# Fitting a nanobody to an HTH hxlR-type domain

On one face of our target, an HTH hxlR-type domain-containing protein, a helix presents a hydrophobic strip between two glutamates, with a strand and a loop nearby. This is the surface our nanobody binder covers, mainly with its CDR2 and CDR3 loops.

Target sequence: MDEKIEVYSAPFEYTLSIIGGKWKMVIMFWLSKCKIMRYGELKKSVKGITHKMLSSQLKELESDDIIVRKEYHQVPPKVEYFLSEKGLSLMPILEEMCKWGSLNFEDTSCTELKK

Starting nanobody: QWQLVESGGGLVQAGGSLRLSCTASGRISSDYAMGWYRQTAGNEREWVAYILRNGIPIYADSVKGRFTISRDNAKNTVYLQMNSLKPEDTAVYYCAAGDKKSRSPLIEEGVASWGQGTPVTVSS

Residues are numbered sequentially along each chain, not by an antibody scheme. All structures and outcomes here are computed predictions about the interface, not measurements. Each variant is built on the best design so far, the incumbent, and its replacements are kept only if it does better.

## 1. Leu52Thr

What verdict would you give Leu52Thr?

Prediction: Unfavourable; binding goes down. In CDR2, Leu52 rests against target Glu85, Leu88 and Ser89. The variant has no reliable pose, but the shorter, more polar threonine probably covers that patch poorly.

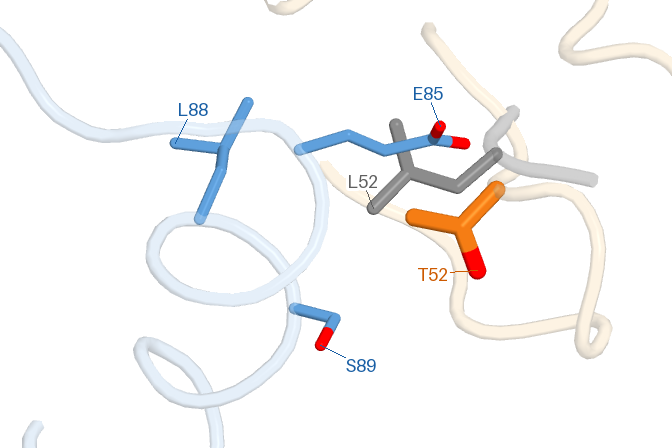
Leu52Thr, with the old side chain gray, the new one orange, and target Glu85, Leu88 and Ser89 blue. Only one of the repeated predictions is pictured each time, with dashes for its possible hydrogen bonds; a bond that most other predictions lack is treated as absent in the text.

## 2. Lys101Arg

Would the Lys101Arg variant bind more weakly than the incumbent, or more strongly?

Prediction: Probably neither; roughly equal. This CDR3 replacement keeps the positive charge, and neither side chain holds a lasting contact with the target.

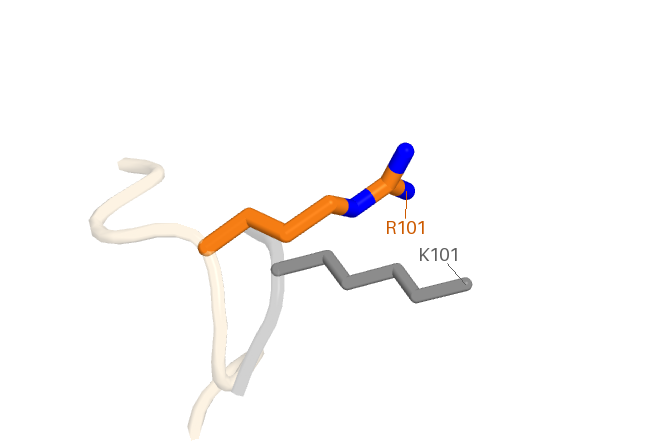
Lys101Arg, with no target residue near enough to draw.

## 3. Ala33Pro + Ile107Phe

Would Ala33Pro + Ile107Phe strengthen the binder's grip?

Prediction: No, binding stays roughly where it was. In CDR1, proline settles against target Glu85, which alanine only grazes. In CDR3, phenylalanine keeps target Ile36 and Phe82 and adds Lys35. However, the binder's framework Trp47 loses that lysine, so gains and losses may cancel.

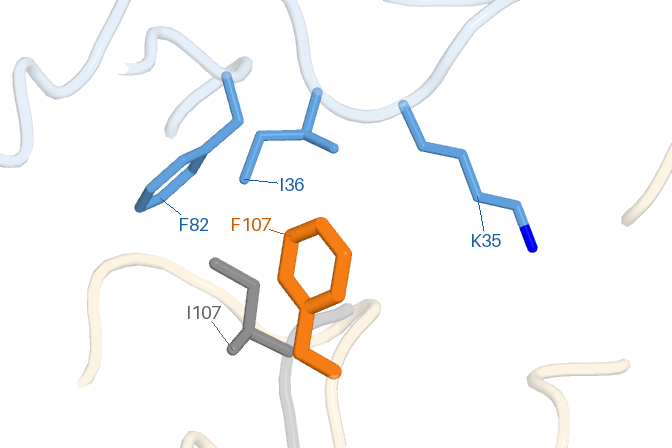
Ile107Phe beside target Lys35, Ile36 and Phe82.

## 4. Arg103Lys

Does Arg103Lys weaken or strengthen binding?

Prediction: Neither; it's steady. This CDR3 residue trades a salt bridge with target Asp65 for packing against Val68, apparently an even exchange. Its backbone still hydrogen-bonds to the backbone of target Glu85.

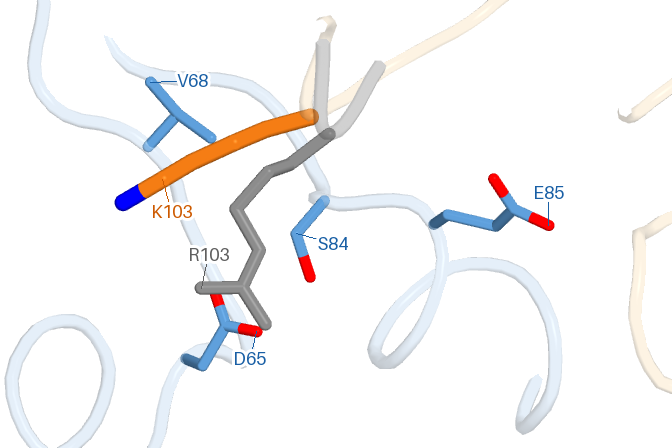
Arg103Lys with target Asp65, Val68, Ser84 and Glu85.

## 5. Leu52Arg

How would you judge Leu52Arg for binding?

Prediction: Unfavourable; binding drops. Arginine brings a charge to the spot where leucine meets the target helix around Leu88. Shielding that charge from water may be costly, though the new contacts are uncertain.

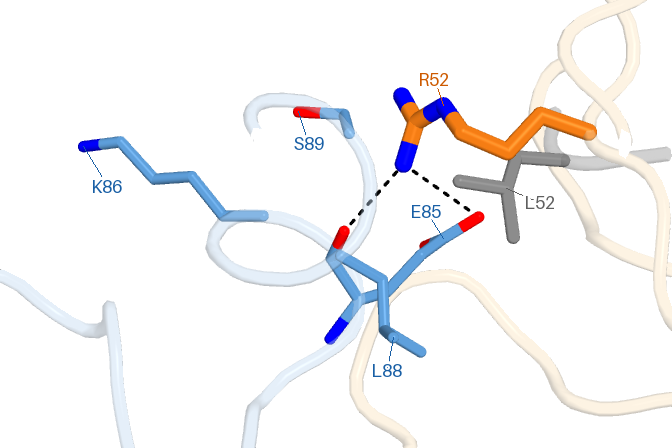
Leu52Arg near target Glu85, Lys86, Leu88 and Ser89.

## 6. Ile58Tyr

Would binding with Ile58Tyr be weaker than the incumbent's, or stronger?

Prediction: Weaker, most likely. CDR2's Ile58 lies against the hydrophobic target residues Leu88 and Met91. The variant cannot be placed with confidence; tyrosine's ring and hydroxyl may be too bulky or polar here.

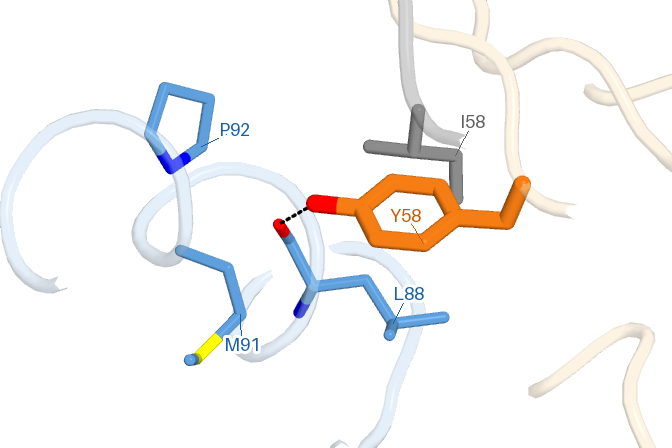
Ile58Tyr with target Leu88, Met91 and Pro92.

## 7. Arg53Lys

Would Arg53Lys tighten the hold on the target?

Prediction: No, binding is about the same. Either residue at this CDR2 position makes a salt bridge and a backbone hydrogen bond with target Glu85. Lysine adds some packing there, to no evident benefit.

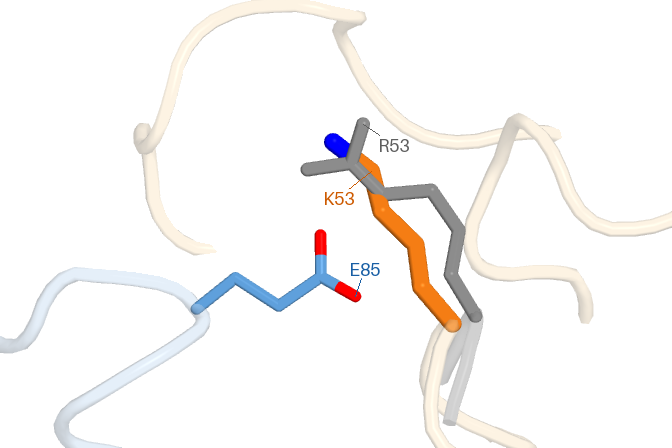
Arg53Lys beside target Glu85.

## 8. Ala33Tyr

Does Ala33Tyr weaken or strengthen binding?

Prediction: Neither; it holds level. Tyrosine turns CDR1's glancing touch on target Glu85 into closer packing, but binder Ile58 loses target Met91, which may offset the gain.

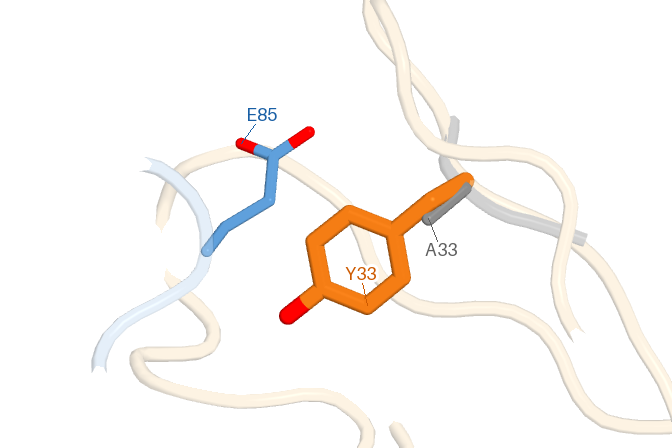
Ala33Tyr beside target Glu85.

## 9. Leu52Lys

What is your verdict on Leu52Lys?

Prediction: Unfavourable; binding falls. Leucine's fit against target Glu85, Leu88 and Ser89 gives way to an uncertain pose. Lysine could in principle pair with the glutamate, but nonpolar packing seems to matter more.

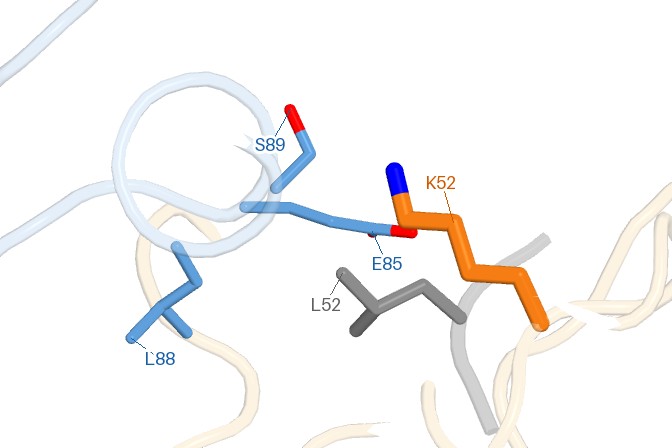
Leu52Lys laid onto the earlier design's pose, with target Glu85, Leu88 and Ser89.

## 10. Ile56Val + Lys100Pro

Would Ile56Val + Lys100Pro bind more weakly than the incumbent, or more strongly?

Prediction: More strongly, most likely, and this becomes the incumbent. In CDR2, valine keeps isoleucine's contacts with target Ser89 and Pro92. CDR3 position 100 has no stable target contact before or after, so contacts do not explain the gain. Proline may stiffen the loop, but this variant cannot separate the two replacements.

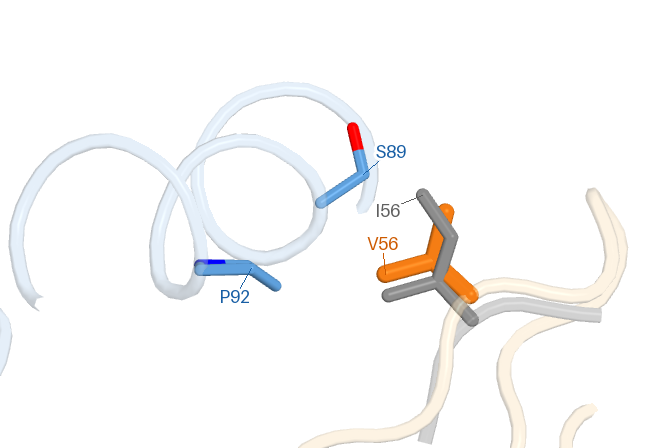
Ile56Val with target Ser89 and Pro92.

## 11. Pro105Asn

Would Pro105Asn strengthen the binder's grip?

Prediction: No, it weakens the grip sharply. CDR3's Pro105 sits against target Leu88, and the variant has no dependable pose. Polar, flexible asparagine plausibly sacrifices both a hydrophobic contact and the loop's shape.

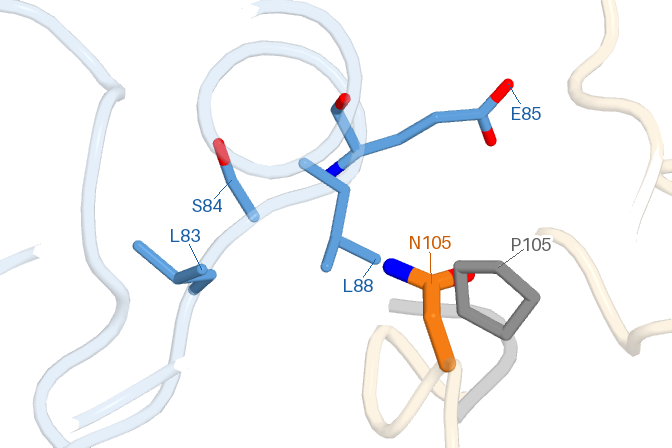
Pro105Asn near target Leu83, Ser84, Glu85 and Leu88.

## 12. Ser102Arg

Does Ser102Arg weaken or strengthen binding?

Prediction: It strengthens binding and joins the incumbent. Serine at this CDR3 position has no lasting target contact, whereas arginine makes a backbone hydrogen bond with target Lys70.

The pose also shifts. Binder Arg103 leaves target Asp65, Val68 and Glu85 for a hydrogen bond to Tyr72 and a salt bridge with Glu80, though it also nears the target's like-charged Lys78. The benefit may therefore come partly from repositioning a neighbour.

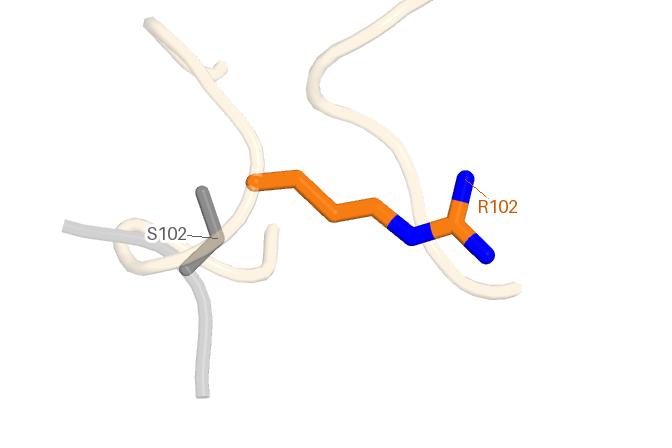
Ser102Arg, with no target residue drawn.

## 13. Ala33Phe + Arg53Val

What verdict would you give Ala33Phe + Arg53Val?

Prediction: Unfavourable; binding goes down. Binder Val53 keeps the packing and backbone hydrogen bond with target Glu85 but cannot form the salt bridge, while Phe33 loses alanine's faint contact. Framework Asp61 picks up target Thr111. The missing charge pair is a likely cause, though neither replacement is tested alone.

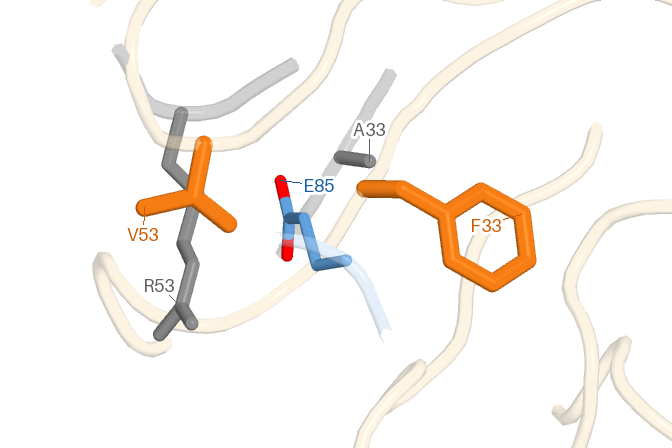
Ala33Phe + Arg53Val around target Glu85.

## 14. Val56Ile

Would binding with Val56Ile be weaker than the incumbent's, or stronger?

Prediction: Probably neither; roughly equal, so valine stays. Both side chains cover target Ser89 and Pro92. This reversal suggests that Lys100Pro drives the gain in variant 10, although the pose has since changed.

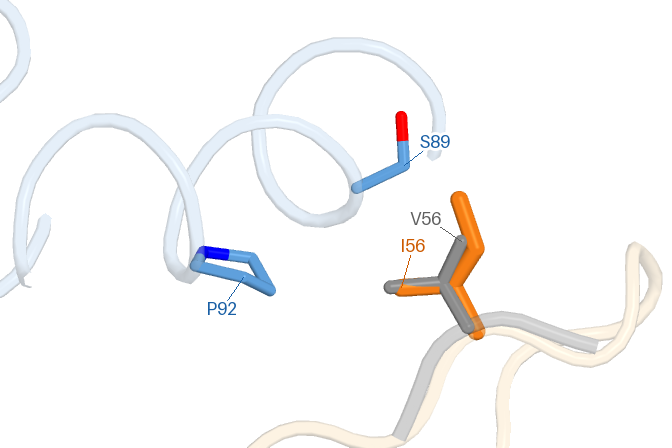
Val56Ile with target Ser89 and Pro92.

## 15. Asn54Phe

Would Asn54Phe tighten the hold on the target?

Prediction: No, it loosens it. CDR2's Asn54 just brushes target Ser89, and phenylalanine finds no consistent partner. Binder Arg103 no longer sits near target Lys78, which should if anything help, so the contacts leave this loss unexplained.

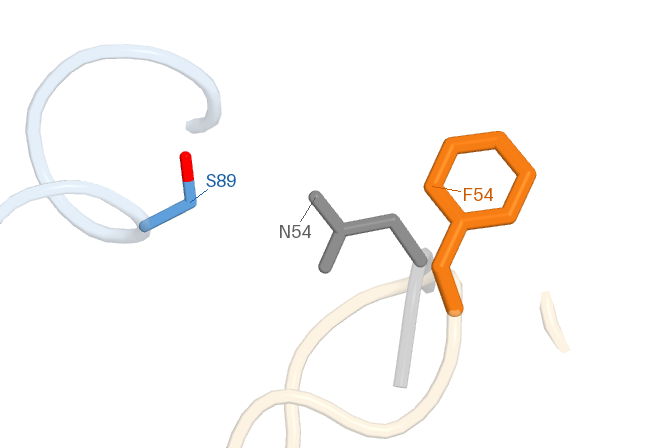
Asn54Phe near target Ser89.

## 16. Ile58Leu + Ser104Ile

Does Ile58Leu + Ser104Ile weaken or strengthen binding?

Prediction: It weakens binding greatly. Binder Leu58 keeps target Leu88 but swaps Met91 for Pro92. In CDR3, Ile104 gives up serine's packing against target Phe82 and only skims Leu83.

Elsewhere, binder Arg103 leaves target Tyr72 and Lys78 and returns to Asp65. In the framework, Lys64 loses its packing against target Glu95, and Asp61 gains target Thr111. The altered shapes seem to unsettle the wider interface, and either replacement could be responsible.

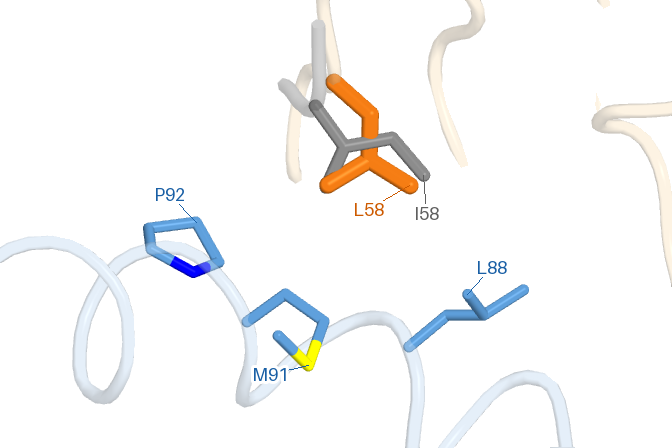
Ile58Leu with target Leu88, Met91 and Pro92.

## 17. Leu52Asn

How would you judge Leu52Asn for binding?

Prediction: Very unfavourable; binding falls steeply. Asparagine roughly resembles leucine in shape, which suggests that its polarity is the problem beside target Leu88. The pose is too uncertain to show new contacts.

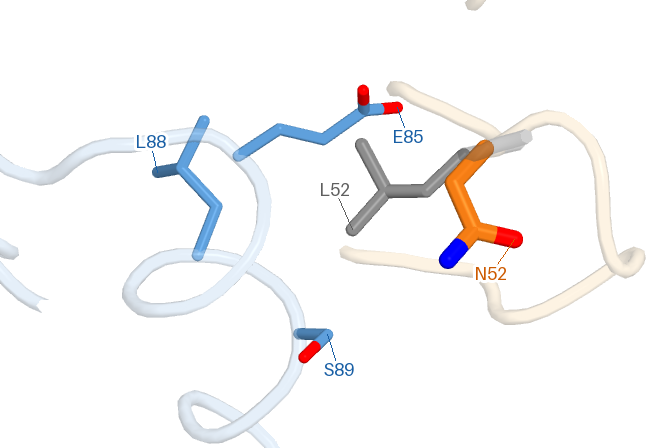
Leu52Asn laid onto the earlier design's pose, with target Glu85, Leu88 and Ser89.

## 18. Leu52Glu

Would the Leu52Glu variant bind more weakly than the incumbent, or more strongly?

Prediction: Far more weakly, most likely. No trustworthy pose emerges. Glutamate probably forfeits leucine's hydrophobic fit against the helix and may also repel target Glu85.

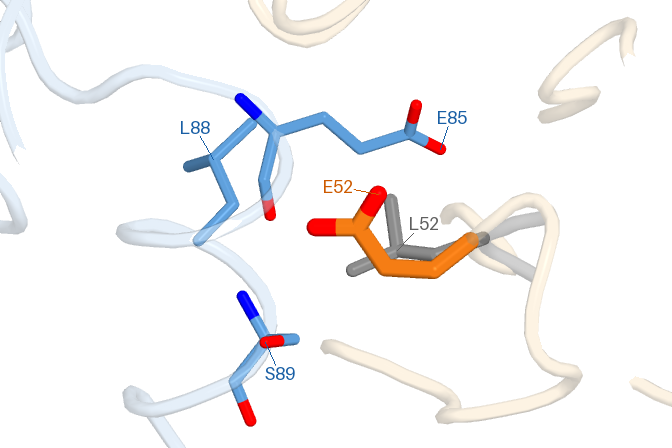
Leu52Glu laid onto the earlier design's pose, with target Glu85, Leu88 and Ser89.

## 19. Lys101Asp

Would Lys101Asp strengthen the binder's grip?

Prediction: Yes, it strengthens binding, and it is kept. Lysine here has no stable target contact, while aspartate lightly touches target Lys70. Reversing the charge may improve the electrostatics, consistent with arginine making no difference earlier, though so faint a contact is thin evidence.

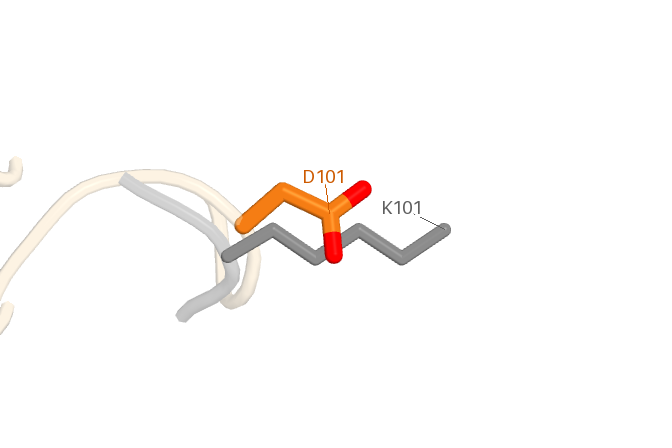
Lys101Asp, with no target residue near enough to draw.

## What this target wants

The best design carries Ile56Val + Lys100Pro + Lys101Asp + Ser102Arg. It is predicted to bind far better than the starting nanobody, with moderate confidence in the modelled interface.

Final sequence: QWQLVESGGGLVQAGGSLRLSCTASGRISSDYAMGWYRQTAGNEREWVAYILRNGVPIYADSVKGRFTISRDNAKNTVYLQMNSLKPEDTAVYYCAAGDPDRRSPLIEEGVASWGQGTPVTVSS

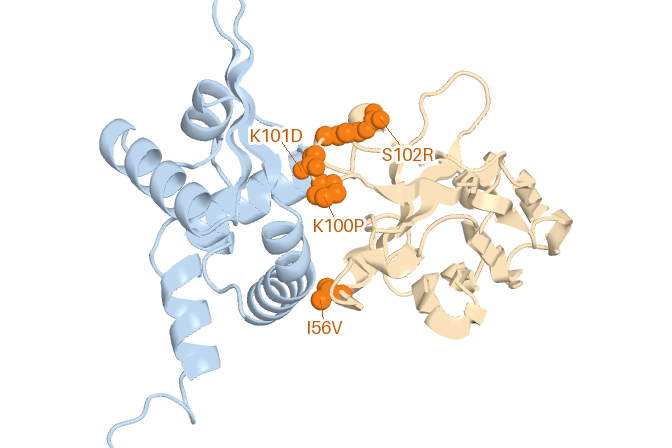
The final complex, with the target pale blue, the binder pale orange and side chains that differ from the start as orange spheres.

The predictions favour a nonpolar core around target Leu88, built from binder Leu52, Ile58, Pro105 and the untested Leu106. They disfavour polar or charged residues at 52, tyrosine at 58, asparagine at 105 and the pairing of Leu58 with Ile104.

Around that core, they favour a positive side chain at binder position 53 to meet target Glu85, and accept valine or isoleucine at 56. Extra bulk at binder positions 33 and 107 brings no predicted gain in the variants tried, and phenylalanine at 54 is a setback.

In CDR3, the predictions favour proline at 100, probably for loop shape, aspartate at 101 near target Lys70, and arginine at 102, with binder Arg103 reaching target Tyr72 and Glu80. Overall, they favour keeping the hydrophobic centre intact and tuning loop shape and charge at its edge.